User: Which surface does this 67-residue minibinder cover on its target, a nuclease from unclassified Caudoviricetes?

Target, possibly one domain of the protein: MANSKFKCSSCKEYFPQAQKIRTNGGNFCSKECSRQKQNKRQANDFKKSKERKSGAPTVEQERAWLDQIAQFVASNGSYPRGSKGKWQHHHLFGRKARHAGKEIGRWAVLPIEFKFHDISSSDPKNITNFPKNYVEAFGSDIHQFLVMCQEIEADQGHLEIPQDILETIAGLG

Starting binder: MSPLERKIQRLEIYKGRLERKLAAAEAIGPSMAKKRAFLRHMITIPFERIQELKRELVERRRREGLQ

A model of the two together, with the target as the first chain:
Amino acid sequence: MANSKFKCSSCKEYFPQAQKIRTNGGNFCSKECSRQKQNKRQANDFKKSKERKSGAPTVEQERAWLDQIAQFVASNGSYPRGSKGKWQHHHLFGRKARHAGKEIGRWAVLPIEFKFHDISSSDPKNITNFPKNYVEAFGSDIHQFLVMCQEIEADQGHLEIPQDILETIAGLG
Amino acid sequence: MSPLERKIQRLEIYKGRLERKLAAAEAIGPSMAKKRAFLRHMITIPFERIQELKRELVERRRREGLQ
Repeated sequence: MANSKFKCSSCKEYFPQAQKIRTNGGNFCSKECSRQKQNKRQANDFKKSKERKSGAPTVEQERAWLDQIAQFVASNGSYPRGSKGKWQHHHLFGRKARHAGKEIGRWAVLPIEFKFHDISSSDPKNITNFPKNYVEAFGSDIHQFLVMCQEIEADQGHLEIPQDILETIAGLG
Repeated sequence: MSPLERKIQRLEIYKGRLERKLAAAEAIGPSMAKKRAFLRHMITIPFERIQELKRELVERRRREGLQ
């Protein structure tokens, strides 16, 4: 009898009306289902409050993103394209960069071969010491970053960098 | 399938996903103008890369055929 039963808001199964536990969060078949729904709501609220309003990565997010980049380098080499030597994290705009209210600095990272990035290198195409020479020879670091992001997504099926951050960085190139 | 051919295939699938997202954004209308501009820009990247890889594939096959 359909009208003699109710649907539990947690487990989604039907139960007799006599078993119903009414709450502001719904109708439940048991105290356990009510508590599970409440715990899930509290966890979701905690996740939302943990999200950084500025867009900066958490420590866990930054690690995951840098690991994803390292996996890309292991399969494809670093930049400039085809580089197989030792490489470093190049921050396109510096670690603390902001744009359009977003902290993009820690997200905007390109793996660049040591001789083309390290300040101690004498290479005439080093981006730190001779940025115009680097761009003339290889193209912009922002464009290379966008290429990397697309190849990562194509190869790995996802990006650790949030879409809104990626759109912000793409607007600068 | 060679590694080079596999990479071309993955990029073509990825480009197709971007094209479908662009078509969806075009169907929604003017509120999606920034998203459309982003997607049009981002589509040019795999298009250019795929052409580069296809040229490399043709050259590699030509060298192998001359042995």

Expert: Two binder helices cover a mostly helical surface, where the target's nonpolar Leu146, Val147, Ala154, Leu166 and Ala170 lie among Gln150 and the acidic Glu151, Glu153, Asp155 and Glu167. A target loop adds Arg81. All structures and binding effects here are computed rather than measured.

User: What does p.Arg49Lys do to the starting binder?

Expert: Arg49, on binder helix 2, forms a salt bridge with target Glu151 and rests against target Arg81 despite their like charges. The candidate ranks far lower, and no reliable pose emerges. Lysine keeps the charge, so arginine's shape or hydrogen bonding probably matters.

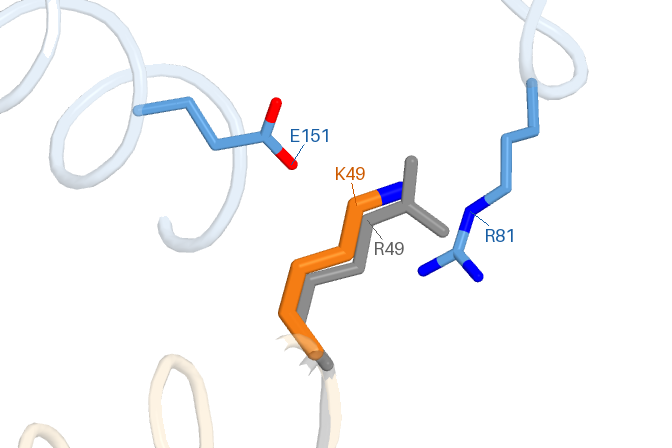
Binder p.Arg49Lys beside target Arg81 and Glu151, with the old side chain gray, the new one orange and target residues blue. Only one of the repeated predictions is pictured each time, with dashes for its possible hydrogen bonds; the description keeps to bonds found in a majority of the models.

User: And p.Ile45Thr?

Expert: Ile45, on binder helix 2, lies against target Leu146, Val147 and Gln150. The ranking is essentially unchanged, so the start remains the running best. Threonine keeps the latter two contacts, and new ones elsewhere, including binder His41 against target Leu146, may offset the lost packing.

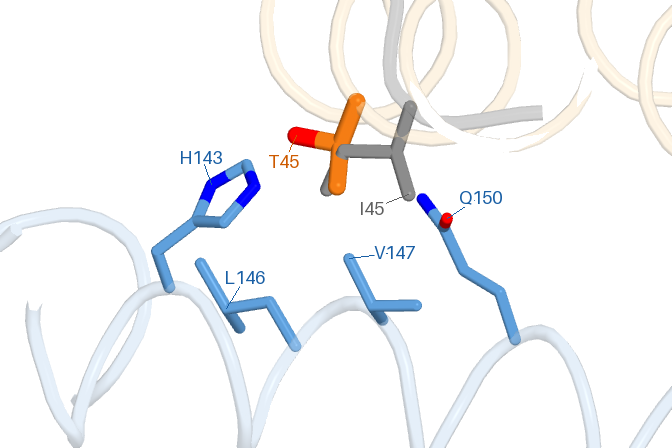
Binder p.Ile45Thr with target His143, Leu146, Val147 and Gln150.

User: What about p.Arg10Gly?

Expert: Arg10, on binder helix 1, pairs with target Asp155. The mutation is expected to hurt, and the binder's placement becomes uncertain. Glycine cannot make that salt bridge and may also loosen the helix.

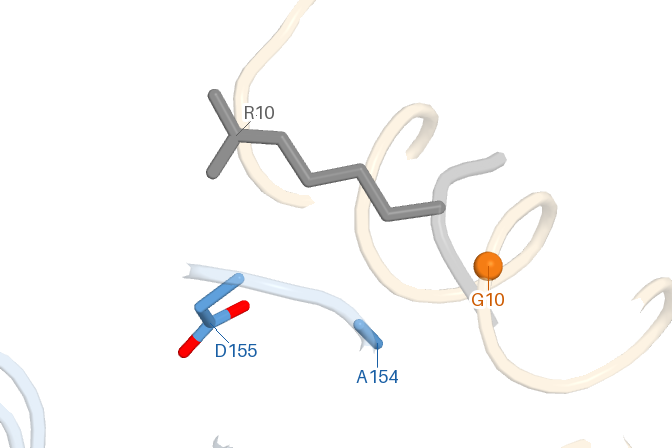
Binder p.Arg10Gly near target Ala154 and Asp155.

User: How does p.Ile45Arg fare?

Expert: This replaces the isoleucine covering target Leu146, Val147 and Gln150. It is predicted to diminish binding. There is no dependable pose, but a long, charged side chain plausibly suits this largely nonpolar patch poorly.

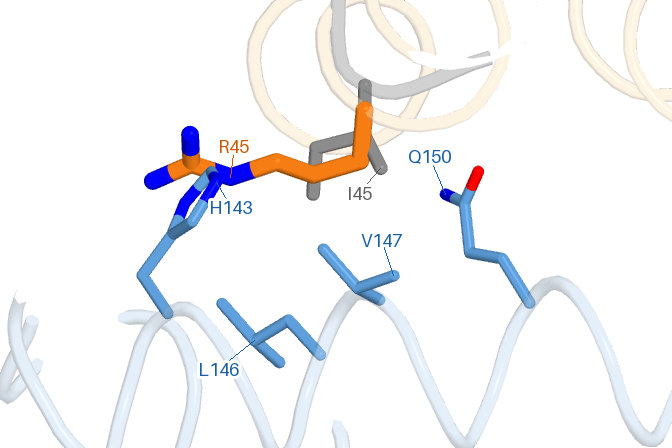
Binder p.Ile45Arg, overlaid on the earlier pose, with target Leu146, Val147 and Gln150.

User: Suppose p.Arg10Trp comes with p.Arg49Asp?

Expert: These binder arginines bridge to target Asp155 and Glu151, respectively. The pair is computed to be strongly unfavorable, with no clear binding arrangement. Neither replacement can form those bridges, and aspartate may repel target Glu151, though the effects cannot be separated.

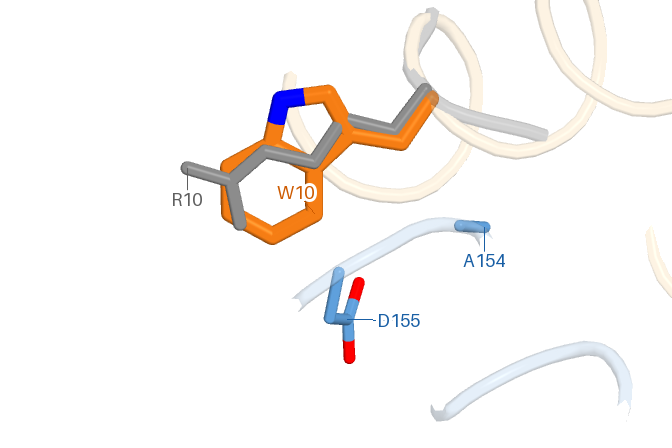
Binder p.Arg10Trp, overlaid on the earlier pose, near target Ala154 and Asp155.

User: And p.Leu11His with p.Arg49Ser?

Expert: Leu11, on binder helix 1, only grazes target Glu151 and Ala154, while binder Arg49 meets target Glu151 and Arg81. This candidate ranks much lower, and its contacts are unresolved. Serine may be too short to reach the glutamate, but either mutation could be responsible.

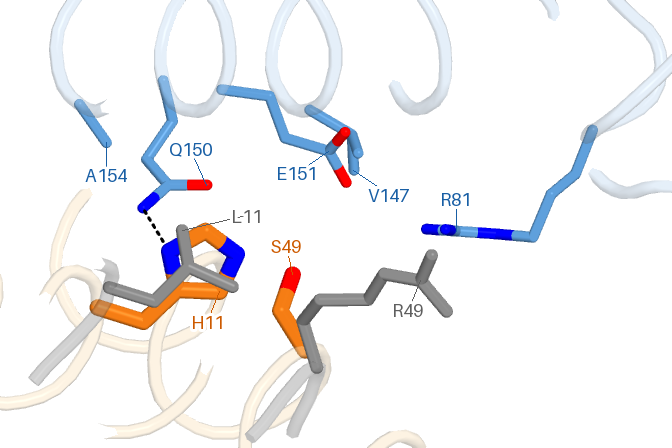
Binder p.Leu11His and p.Arg49Ser with target Arg81, Glu151 and Ala154.

User: What happens with p.Tyr14Trp?

Expert: Tyr14, on binder helix 1, sits against target Gln150, Glu153 and Ala154 and hydrogen-bonds to that glutamate. The mutation is expected to hurt considerably. No trustworthy pose results; perhaps the larger ring does not fit.

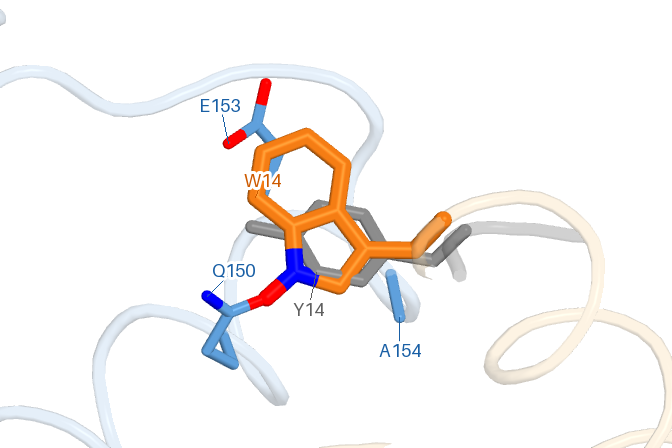
Binder p.Tyr14Trp beside target Gln150, Glu153 and Ala154.

User: How about p.Arg49His with p.Arg60Gln?

Expert: Binder Arg49 bridges to target Glu151 beside target Arg81, whereas Arg60, further along binder helix 2, has no lasting target contact. The candidate ranks higher and becomes the running best, carrying both mutations forward.

Binder His49 nestles against target Val147 and Glu151 and hydrogen-bonds to the latter, which binder Leu11 now also packs against. Binder Gln60 still has no steady partner. Histidine probably preserves a polar link while easing repulsion from target Arg81, although no candidate isolates its contribution.

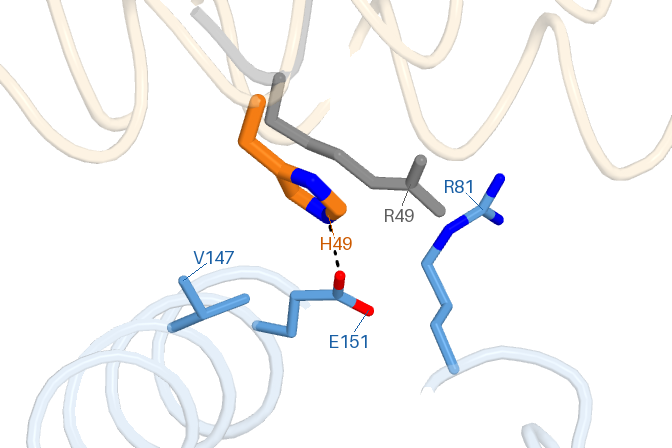
Binder p.Arg49His with target Arg81, Val147 and Glu151.

User: What does p.Tyr14Asn do on that background?

Expert: It removes the ring that covers target Gln150, Glu153 and Ala154, along with the hydrogen bond to Glu153. The mutation is predicted to boost binding and joins the running best. Binder Asn14 hydrogen-bonds to target Gln150 and touches target Ala154. Given the tryptophan result, a compact polar residue may fit here more easily than a large ring.

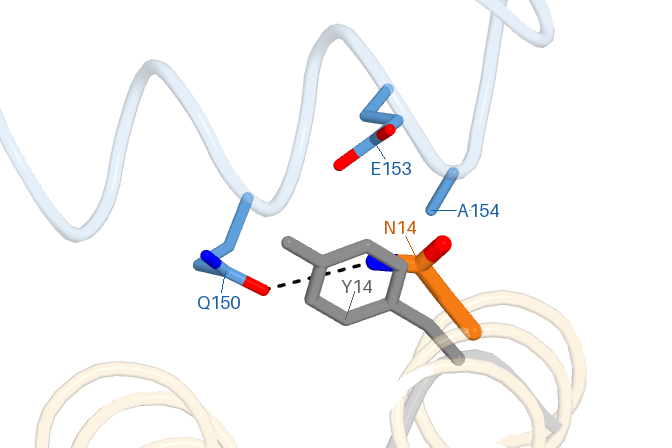
Binder p.Tyr14Asn beside target Gln150, Glu153 and Ala154.

User: And p.Arg10Met together with p.Glu56Arg?

Expert: In the running best, binder Arg10 leans on target Ala154, and Glu56 on binder helix 2 forms a salt bridge with target Arg81. The combination ranks far lower. Methionine touches target Asp155, the new arginine finds no steady partner, and binder His49 loses its packing against target Glu151. Reversing the charge facing target Arg81 is a likely cause, though methionine may contribute.

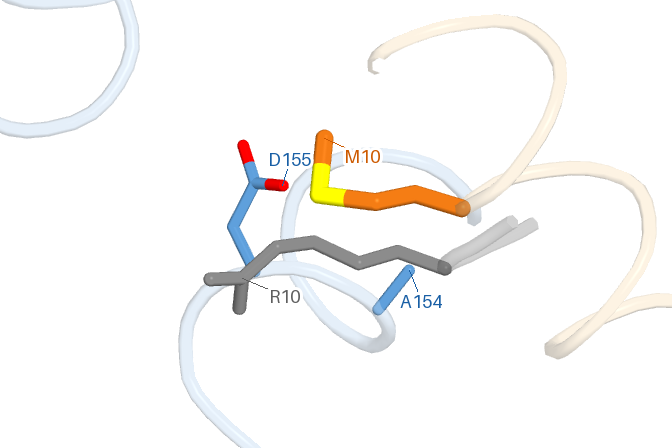
Binder p.Arg10Met near target Ala154 and Asp155.

User: What about p.Leu53Val?

Expert: Leu53, on binder helix 2, just brushes target Arg81. Valine is computed to be highly unfavorable, leaving the pose uncertain. That faint contact does not explain the result; valine's branching near the backbone might disturb the binder's own helix.

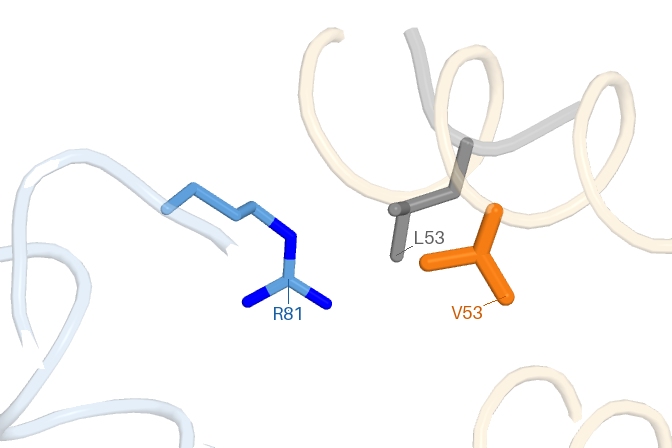
Binder p.Leu53Val near target Arg81.

User: How does p.Phe38Tyr compare?

Expert: Phe38, on binder helix 2, lies across target Gln163, Leu166, Glu167 and Ala170. The candidate ranks about level and is not kept. Tyrosine gains a hydrogen bond to target Gln163 but loses contact with target Leu166, apparently an even trade.

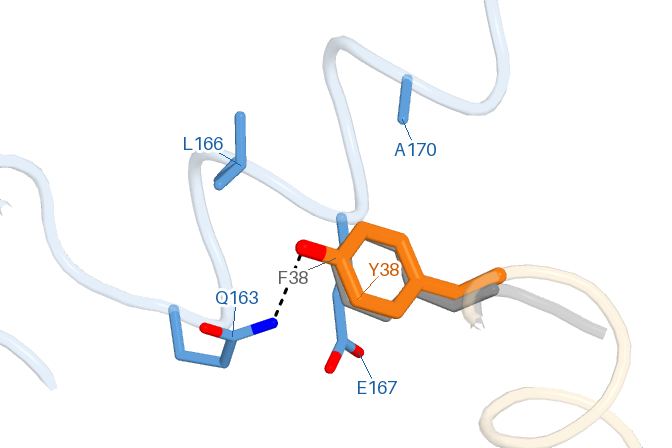
Binder p.Phe38Tyr with target Gln163, Leu166, Glu167 and Ala170.

User: And p.Leu11Trp with p.Phe38Ser?

Expert: Binder Leu11 now rests on target Glu151 and Ala154, and binder Phe38 covers the patch around target Leu166. Together the mutations are predicted to diminish binding sharply, and no convincing complex emerges. Tryptophan could crowd one site, serine could leave the other bare, or both.

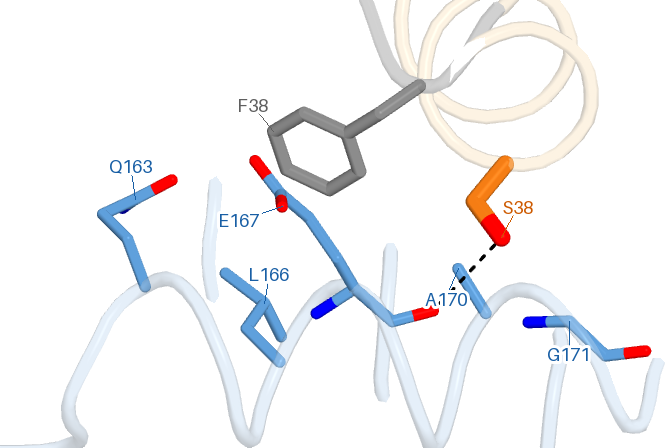
Binder p.Phe38Ser with target Gln163, Leu166, Glu167 and Ala170.

User: What does p.Arg10Phe do?

Expert: Binder Arg10 touches target Ala154 in the running best. Phenylalanine ranks much lower, without a reliable placement. A rigid nonpolar ring probably suits these acidic surroundings less well than a flexible, positive side chain.

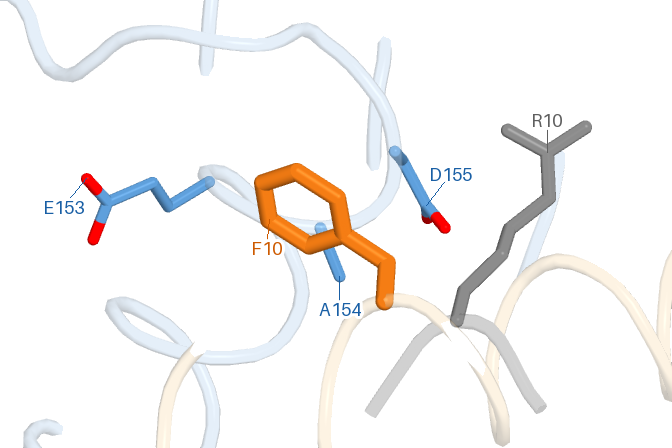
Binder p.Arg10Phe near target Glu153, Ala154 and Asp155.

User: What about p.Pro46Ala?

Expert: Pro46 sits within binder helix 2, against target Gln150. The mutation is expected to help greatly and enters the running best. Alanine itself hardly reaches that glutamine, which gains packing from binder Leu11 and loses its hydrogen bond with binder Asn14. Binder Glu52 gains a salt bridge to target Arg81. Proline interrupts helical hydrogen bonding, so the benefit plausibly comes from a more regular helix.

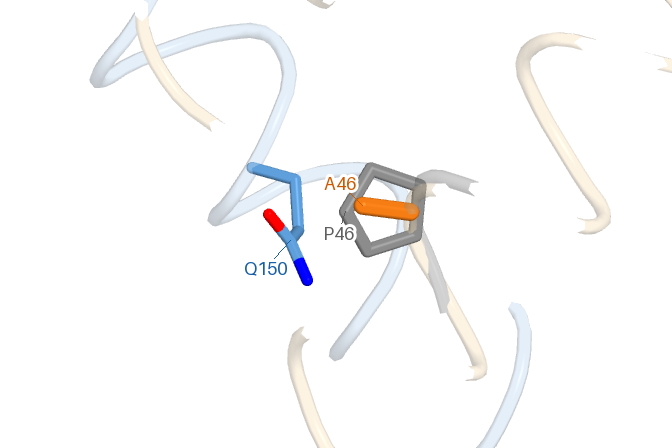
Binder p.Pro46Ala beside target Gln150.

User: How do p.Lys35Asn and p.Met42His fare together?

Expert: On binder helix 2, Lys35 pairs with target Glu167, while Met42 contacts target Leu146 and Gln150, with a backbone hydrogen bond to the latter. The pair is computed to be unfavorable. Asparagine replaces the salt bridge with a hydrogen bond; histidine adds a hydrogen bond to target Gln150 but leaves target Leu146. Binder Glu52 also loses its bridge. The new bonds seemingly fail to repay these losses, though neither mutation can be singled out.

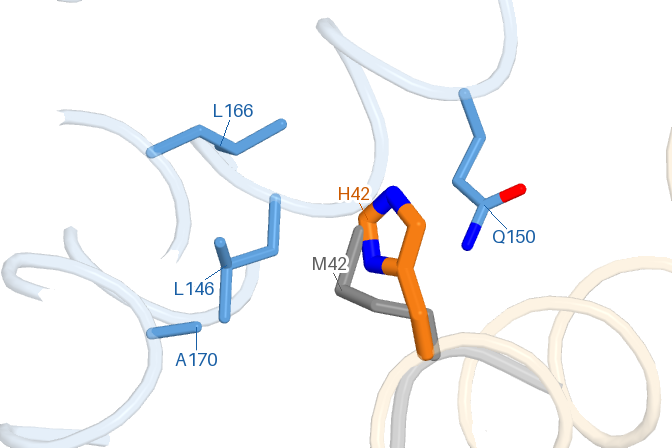
Binder p.Met42His with target Leu146, Gln150, Leu166 and Ala170.

User: And p.His41Ile?

Expert: His41, on binder helix 2, rests against target Ala170. Predicted binding stays about the same, and the running best stands. Isoleucine only skims that alanine, suggesting the contact contributes little.

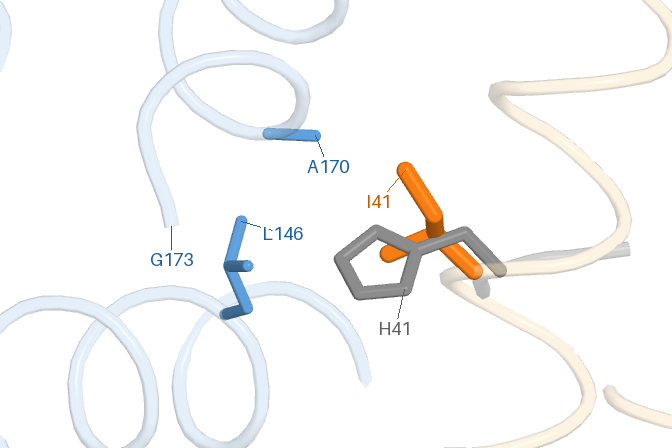
Binder p.His41Ile near target Leu146, Ala170 and Gly173.

User: What happens with p.Lys7Gly and p.Arg10Lys?

Expert: Lys7, on binder helix 1, hydrogen-bonds to target Asn76 and both packs and pairs with target Glu151. Binder Arg10 now touches target Ala154 and bridges to target Asp155. The combination is computed to be roughly neutral and is not carried forward.

Glycine makes no steady contact and binder Glu52 loses its bridge, but the new lysine keeps both of arginine's contacts. Positive charge may suffice at binder position 10, and Lys7 may be dispensable, unless opposing effects cancel.

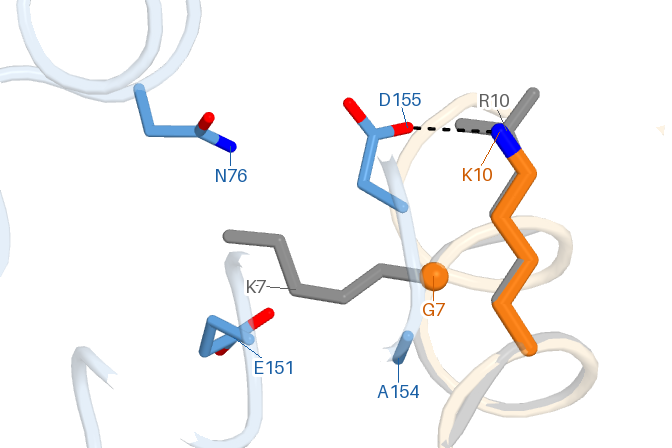
Binder p.Lys7Gly and p.Arg10Lys with target Asn76, Glu151, Ala154 and Asp155.

User: Which design is best overall?

Expert: The one carrying p.Tyr14Asn, p.Pro46Ala, p.Arg49His and p.Arg60Gln. It ranks far higher than the start, with a confidently predicted interface.

Its sequence: MSPLERKIQRLEINKGRLERKLAAAEAIGPSMAKKRAFLRHMITIAFEHIQELKRELVEQRRREGLQ

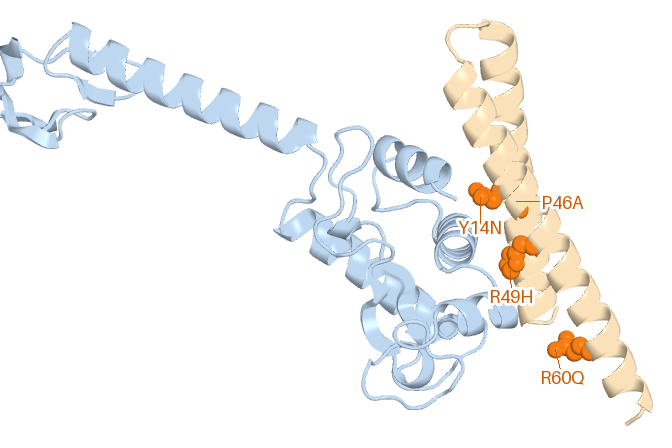
The whole final complex, with the target pale blue, the binder pale orange and side chains that differ from the start as orange spheres.

User: So what does this target want from a binder?

Expert: The predictions favor nonpolar packing from binder helix 2, with alanine rather than proline at position 46. Binder Met42 and Ile45 cover the patch around target Leu146 and Val147, with threonine tolerated at 45. Phenylalanine or tyrosine suits binder position 38, over target Glu167 and Ala170.

Around that packing, they favor matched polar groups on the binder: arginine or perhaps lysine at 10 near target Asp155, compact asparagine at 14, and probably histidine at 49 against target Glu151. In the modelled complex, binder Glu52 and Glu56 pair with target Arg81, while binder Arg17 and Lys35 pair with target Glu153 and Glu167.

On the binder, the predictions argue against glycine or phenylalanine at 10, tryptophan at 14, arginine at 45, lysine at 49 and valine at 53. Paired mutations also caution, less directly, against removing the ring at 38, placing aspartate or serine at 49, or reversing the charge at 56.